Mutating a minibinder against CcmA

The target was the cell shape determination protein CcmA from an unclassified Bacillota, possibly just one domain of it.

Target sequence: MFRRNKELASGDRKVDTYIGKGAKVQGTLSVSGTVRVDGFVDGVMEAEKDVIIGEGGLVTASISAVNVTVAGELRGNVEASGRLEIARTGKVLGDVAIASFVVEEGAAFLGKCEMLESGARKPGAWSEPVDSDAPGASE

Starting binder: SKRLEITPEDGKINLKLNDEDLEKLIEIDKKEKTATILVLDKKTGKPLLFMKLDDIDDPKKKSQKADVVIGPELLKKYKKEVDEFIKKQKNQ

Backbone model:
């Protein structure tokens, strides 16, 4: 029986940004793809695809993403155009505006849940680049 | 394992249970247009989810909001409300 190495098996999930165990970040994370957090984040997280909070992750942030998966602890608000999933080890404290909410046994949640109509954003669609070179734009 | 899925359905909240060992108790207040939902494990009687929906049957709302508590530790803080709801459902 062959033992799979984590590095060899990681190709089926593209993670563009990884905040590892023991890392501490304060501020705004803006990622064009998927971010995974196993450490500490305080602030704002904006991902064009998915946010994954691993079992060791402690995130105090407002989150904007397509899909959000929580196996650690999240304190803050979530806006997800797709699914919020709370794994058996996950805890979410805050308000969520999401298209689908999946909760496994053992998970914890406290807050307001607003269900968005599915298809408000195209699944897997890229966002348009921010264009900041408008020279006449004041205010 | 037991899972709860909450999805929109025509601007309303739809709660799906994936396990027949889960019981859903519902109370609708037609005057206030609210609903209260409690999900229990049938075998243990333990609360798993306590939810209050506002603005049920409001055709002007594009989305529906709910106050939601999930998990045994958090539900301990709502024990009085949950126990009163259960008593009301069983009091015939």
């Amino acid at each position: 029986m062959f033992r799979r190495n984590k590095e060899l098996a990681s190709g089926d999930r593209k993670v563009d940004t990884y905040i590892g165990k023991g890392a501490k970040v304060q501020g705004t994370l803006s990622v064009s793809g998927t971010v995974r957090v196993d450490g500490f984040v305080d602030g704002v997280m904006e991902a064009e695809k998915d946010v994954i909070i691993g079992e060791g992750g402690l995130v105090t942030a407002s989150i904007s993403a397509v899909n959000v998966t929580v196996a650690g602890e999240l304190r803050g608000n979530v806006e997800a155009s797709g699914r919020l999933e709370i794994a058996r080890t996950g805890k979410v404290l805050g308000d969520v505006a999401i298209a689908s909410f999946v909760v496994e046994e053992g998970a914890a949640f406290l807050g307001k849940c607003e269900m968005l109509e599915s298809g408000a954003r195209k699944p897997g669609a890229w966002s348009e680049p921010v264009d900041s070179d408008a020279p006449g734009a004041s205010e | 394992s037991k899972r709860l899925e909450i999805t929109p359905e025509d601007g309303k909240i739809n709660l799906k249970l994936n396990d027949e060992d889960l019981e859903k108790l519902i109370e609708i207040d037609k005057k206030e247009k609210t609903a209260t939902i409690l999900v229990l494990d049938k075998k243990t009687g333990k609360p798993l989810l306590f939810m209050k929906l506002d603005d049920i049957d409001d055709p002007k709302k594009k989305s529906q909001k709910a106050d939601v508590v999930i998990g045994p530790e958090l539900l301990k803080k709502y024990k009085k409300e949950v126990d009163e709801f259960i008593k009301k459902q069983k009091n015939q």

All structures and binding effects here were computed, not measured.

A quick pass on Arg3→Gln/Ile6→Phe/Ile70→Ala predicted better binding. In the binder's first strand, Gln3 removed a positive charge near the target's Arg83, while Phe6 kept the backbone hydrogen bond to target Phe101 and offered a larger hydrophobic surface to it and Met115. In the sixth strand, Ala70 gave up side-chain contact with the target's Phe101, Val103 and Phe109, though neighboring Gly71 gained a backbone bond to target Ala107. No single mutation could be credited, and all three entered the current lead.

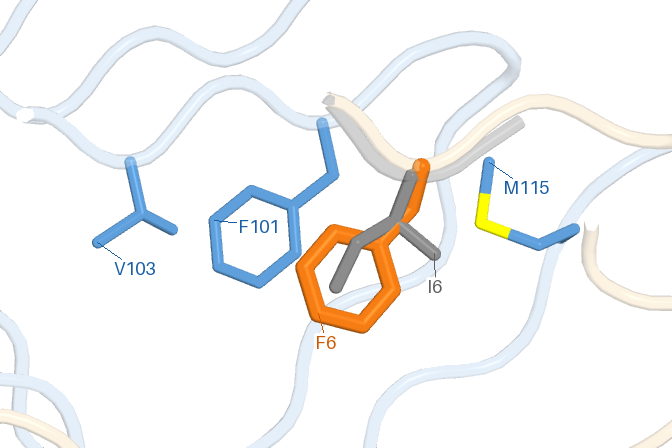
Ile6→Phe beside target Phe101, Val103 and Met115, with the old side chain gray, the new one orange and target residues blue. Here and below, any dashes link polar atoms that lie close in one sampled model; the text goes by what most predictions agree on, which may be fewer bonds.

Phe6→Tyr/Leu53→Asn/Asp67→Glu made predicted binding much weaker. No reliable complex emerged to show the new contacts. Asp67 had formed a salt bridge with target Lys112, which glutamate could in principle keep. Leu53, in the fifth strand, had no consistent target contact, so a polar replacement may have disturbed the binder's own fold.

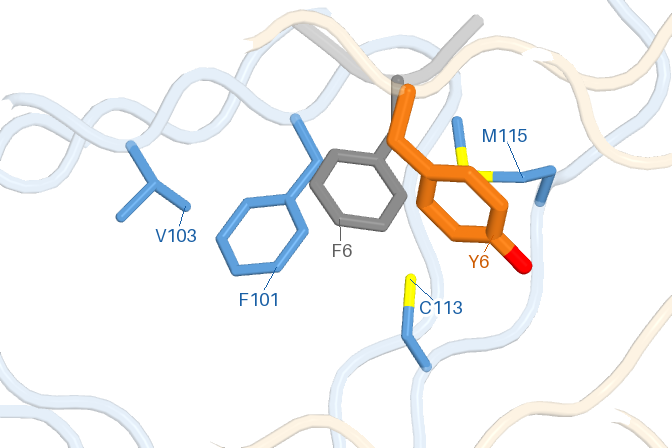
Phe6→Tyr with target Phe101, Val103, Cys113 and Met115.

Carrying Asn14→Phe/Leu25→Asn/Ala66→Tyr, the modelled complex appeared far less stable than the current lead. Its arrangement was too uncertain to read. Positions 14 and 25, in the second and third strands, had not engaged the target, but Ala66 had paired its backbone with target Cys113. A bulky ring there may have crowded the pairing.

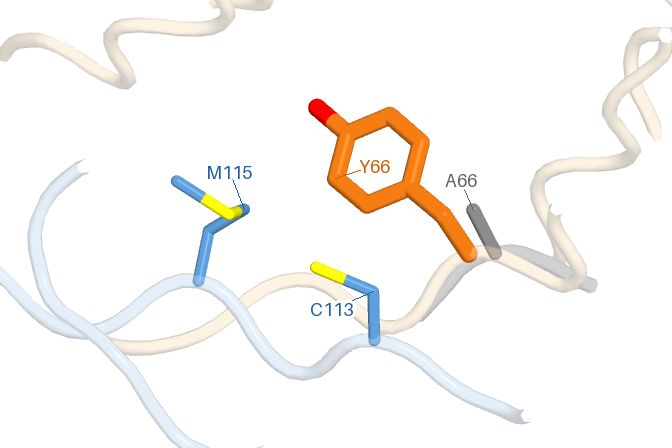
Ala66→Tyr near target Cys113 and Met115.

A quick look at Ile13→Val/Lys30→Leu/Lys62→Gln suggested a large loss in predicted binding. The binder could not be placed with confidence. Ile13, in the second strand, had rested against target Met115, and valine has less reach. Of the two loop lysines, Lys62 had only grazed target Glu117 and Lys30 had no lasting contact, so the size of the loss went unexplained.

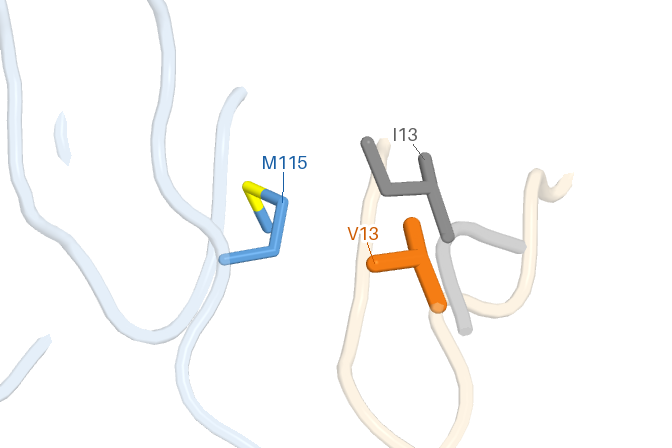
Ile13→Val next to target Met115.

Leu4→Thr/Glu5→Ser/Val68→Ala was predicted to make binding much weaker. There was no dependable model of the complex. Leu4 had shared a backbone bond with target Val103, Glu5 had contacted the target's Ser100 and Val102, and Val68 had lain against target Phe109 while bonding to the Gly111 backbone. Shrinking side chains on both binding strands plausibly removed too much support.

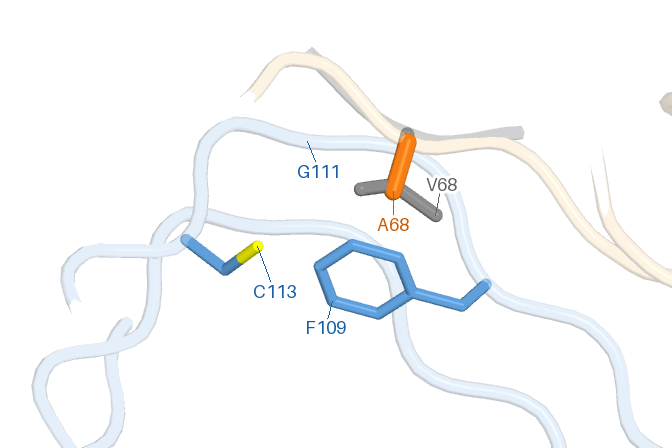
Val68→Ala with target Phe109, Gly111 and Cys113.

With Phe6→Ile/Ala66→Val/Ala70→Ile, the computed complex looked far less stable than the current lead. Ile6 and Val66 kept their predecessors' contacts. Ile70 regained the target's Phe101, Val103 and Phe109, while binder Gly71 lost its bond to target Ala107. The contacts did not account for such a drop, though the smaller side chain at 6 or the branched one at 66 may have fitted poorly.

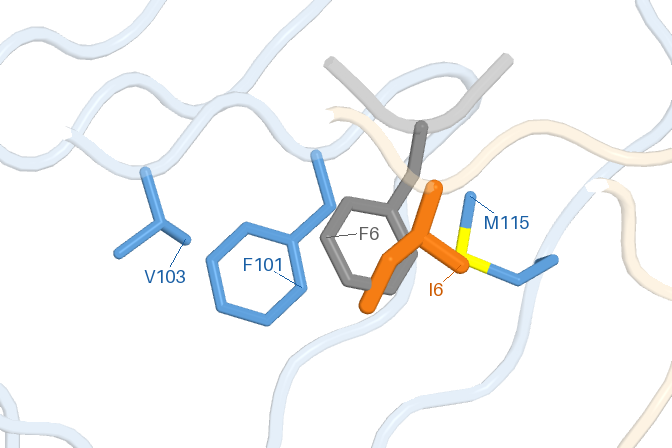
Phe6→Ile against target Phe101, Val103 and Met115.

A quick pass on Leu53→Ile/Val69→Glu predicted much poorer binding. No convincing binding mode was found. Val69 had brushed the target's Phe109 and Leu110, an unfavorable setting for a carboxylate. The shape change at 53, away from the target, could also have mattered.

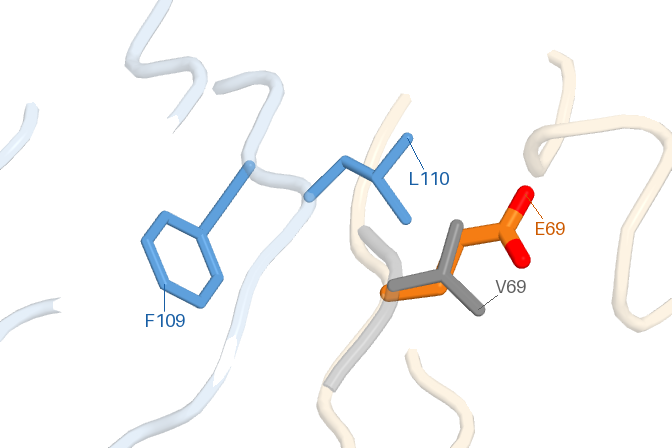
Val69→Glu beside target Phe109 and Leu110.

Leu15→Lys/Leu40→Lys/Ala70→Gly made expected binding far weaker. The binder's placement was again unresolved. Neither leucine, in the second and fourth strands, had held the target, so charges there may have upset the binder's core. Flexible glycine may also have loosened the backbone bond from position 70 to target Phe109.

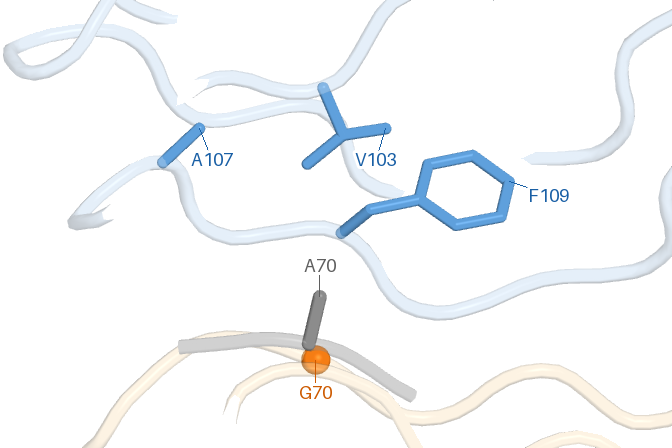
Ala70→Gly near target Val103, Ala107 and Phe109.

Carrying Lys2→Arg/Phe6→Tyr/Lys24→Gln, the predicted complex appeared about as stable as the current lead. Arg2, near the binder's N-terminus, added a salt bridge to target Glu105. Tyr6 kept its backbone bond and its contact with target Met115 but lost side-chain contact with target Phe101, and position 24 stayed off the interface. The mutations were not kept, but they suggested that tyrosine alone had not caused the earlier Phe6→Tyr design's loss.

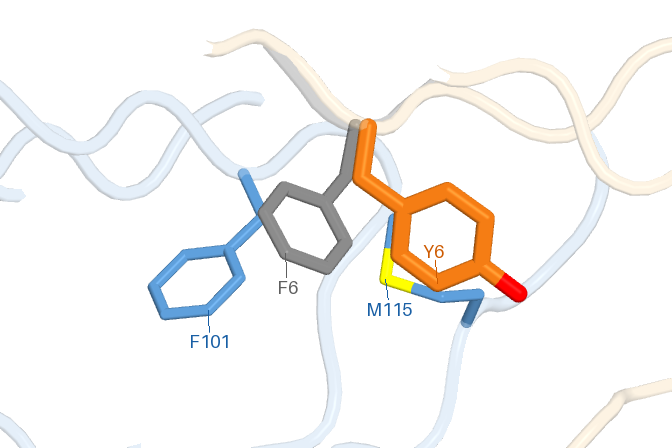
Phe6→Tyr with target Phe101 and Met115.

A quick check of Ser1→Asp/Lys24→Val/Leu53→Ala predicted a large drop in binding. Ser1 had skimmed target Glu104, whereas Asp1 made no consistent contact, and binder Leu48 lost touch with target Glu105. Those small changes hardly explained the result. Charge repulsion was possible, but every design replacing Leu53 had now fared badly, hinting at a structural role.

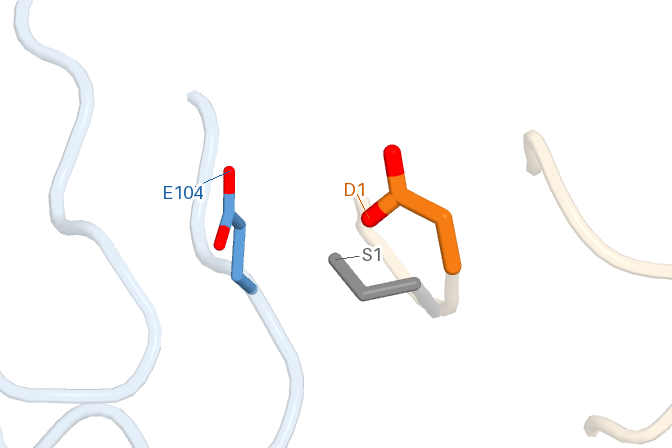
Ser1→Asp near target Glu104.

Ala66→Ser/Leu74→Met made modelled binding much weaker. Ser66 added a side-chain hydrogen bond to the target's Cys113 backbone. In the binder's helix, position 74 traded the target's Ala108 and Phe109 for Leu93 and Leu110, and Glu73 gained a salt bridge with target Lys91. The new polar contacts were evidently not enough. As with tyrosine and valine, serine may have been too large for position 66.

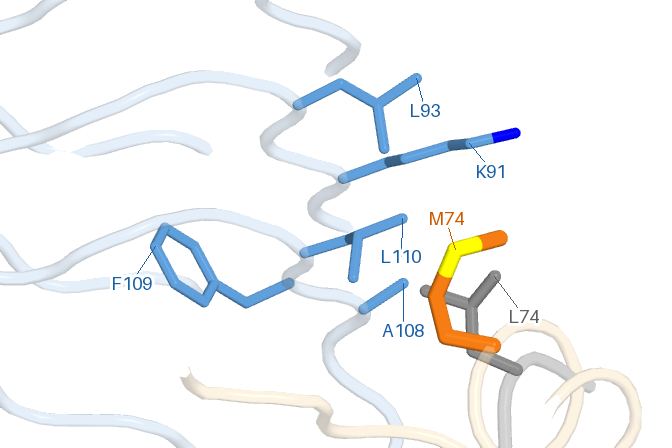
Leu74→Met among target Lys91, Leu93, Ala108, Phe109 and Leu110.

With Gln3→Arg/Leu4→Ile/Ala70→Ile, the computed complex appeared more stable than the current lead. Ile4 kept the backbone bond to target Val103, and its branched side chain may have favored the strand conformation. Ile70 restored hydrophobic contact with the target's Val103 and Phe109, while Arg3 brought back the like charge near target Arg83. This became the current lead. It differed from the start only by Ile4 and Phe6, so the first gain had not required Gln3 or Ala70.

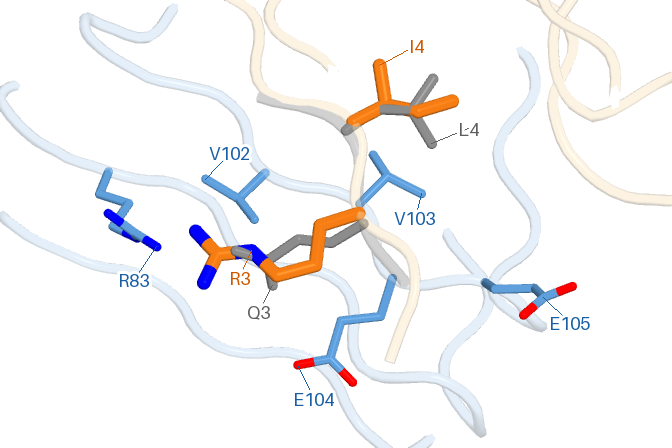
Gln3→Arg and Leu4→Ile with target Arg83, Val102, Val103, Glu104 and Glu105.

A quick pass on Ile4→Leu/Gln64→Gly/Leu74→Phe predicted poorer binding. Phe74 extended leucine's contacts to the target's Lys91, Leu93 and Leu110. Leu4 still paired with target Val103, and Gly64, in the sixth strand, made a backbone bond to target Met115 where glutamine had only brushed it. The contacts looked richer, so the cost may have come from the lower strand propensity of glycine and leucine.

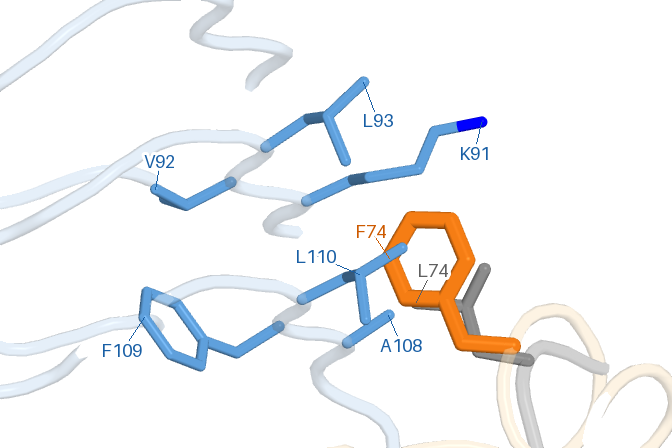
Leu74→Phe with target Lys91, Leu93, Ala108, Phe109 and Leu110.

Ile4→Val/Asp67→Arg made little difference to predicted binding. Val4, branched like isoleucine, preserved the backbone bond to target Val103. Arg67 lost the salt bridge with target Lys112 and made only glancing contact, suggesting that this charge pair was dispensable. The current lead stayed.

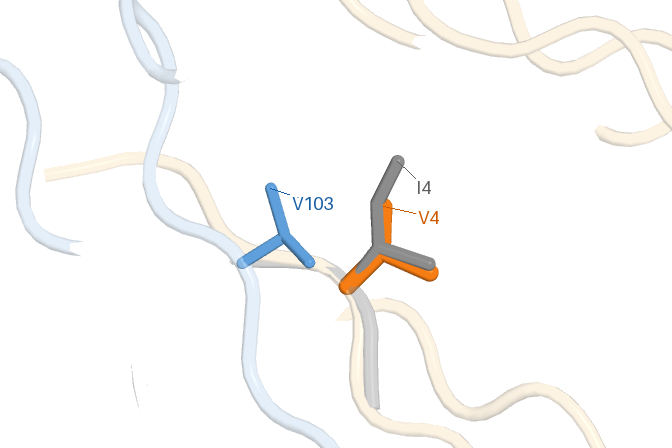
Ile4→Val next to target Val103.

Carrying Phe6→Trp/Gln64→Glu/Lys65→Met, the modelled complex appeared less stable than the current lead. Trp6 reached target Cys113 as well as Phe101 and Met115, but binder Ile13 lost contact with target Met115, perhaps displaced by the larger ring. Glu64 made a backbone bond to that methionine. Met65 still lay against target Glu114, but without lysine's complementary charge.

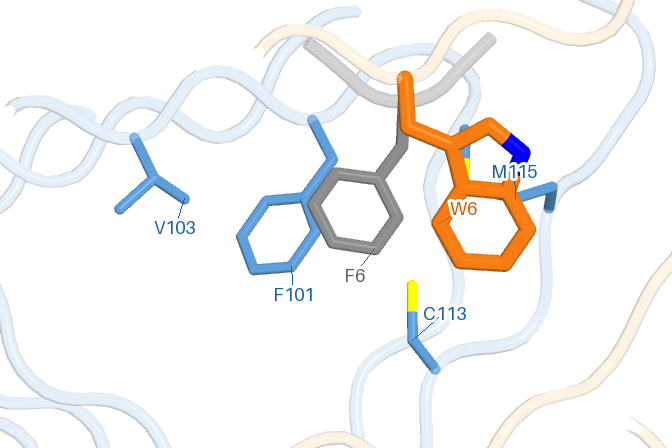
Phe6→Trp with target Phe101, Val103, Cys113 and Met115.

A quick look at Pro8→Phe/Leu74→Phe predicted improved binding. In the first strand, Phe8 added target Leu116 to proline's contacts with Met115 and Glu117, and binder Lys62 gained a backbone bond to that glutamate. Phe74 again spread from the target's Ala108 and Phe109 onto Lys91, Leu93 and Leu110. The rings plausibly covered hydrophobic surface at both ends of the interface, though their shares could not be separated. Both joined the current lead.

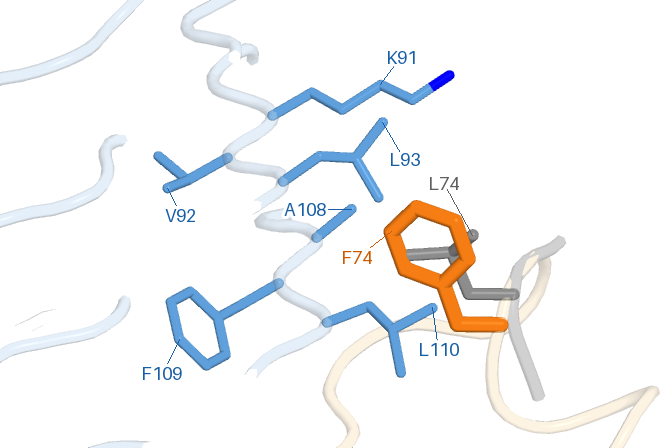
Leu74→Phe among target Lys91, Leu93, Ala108, Phe109 and Leu110.

Lys16→Glu/Phe74→Ser made predicted binding weaker. Position 16, in the second strand, had no regular target contact either way. Ser74 gave up the ring's broad coverage and only grazed the target's Phe109 and Leu110, making lost hydrophobic contact the likelier cause.

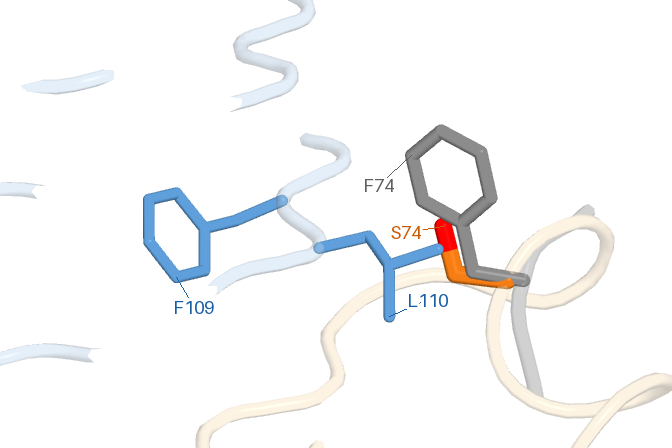
Phe74→Ser beside target Phe109 and Leu110.

The best design overall carried Leu4→Ile/Ile6→Phe/Pro8→Phe/Leu74→Phe. It was predicted to bind far better than the start, with a confidently modelled interface.

Final binder: SKRIEFTFEDGKINLKLNDEDLEKLIEIDKKEKTATILVLDKKTGKPLLFMKLDDIDDPKKKSQKADVVIGPEFLKKYKKEVDEFIKKQKNQ

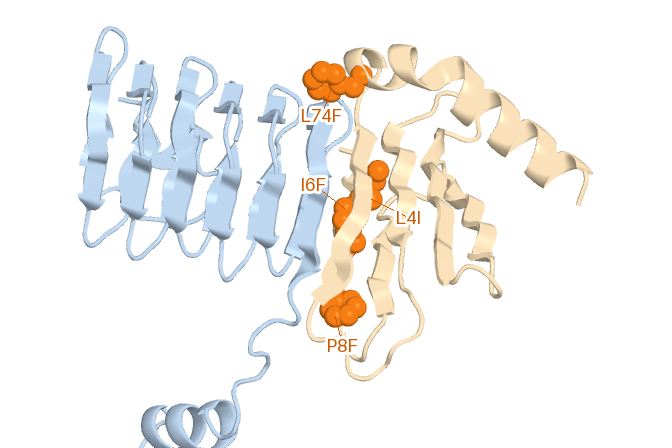
The final complex, with the target pale blue, the binder pale orange and the side chains that differ from the start shown as orange spheres.

The predictions favored a binder that paired backbones with two stretches of CcmA. Binder positions 2, 4 and 6 ran along the target's Glu105, Val103 and Phe101, while 62, 64, 66, 68 and 70 followed its Glu117, Met115, Cys113, Gly111 and Phe109.

On that framework, the preferred side chains were mostly hydrophobic: isoleucine or valine at 4, phenylalanine at 6 and 8 with isoleucine at 13 around target Met115, valine at 68 and isoleucine at 70 against target Phe109, and phenylalanine at 74 over target Leu93 and Leu110. Alanine seemed best at 66, while gaining or losing a salt bridge appeared to matter little.

The predictions argued against anything larger at 66, tryptophan at 6, glycine in the pairing strands, charge at 69, a small polar residue at 74, and replacing leucines that probably support the fold, especially Leu53. Each warning came from designs with several mutations, so each remains an inference.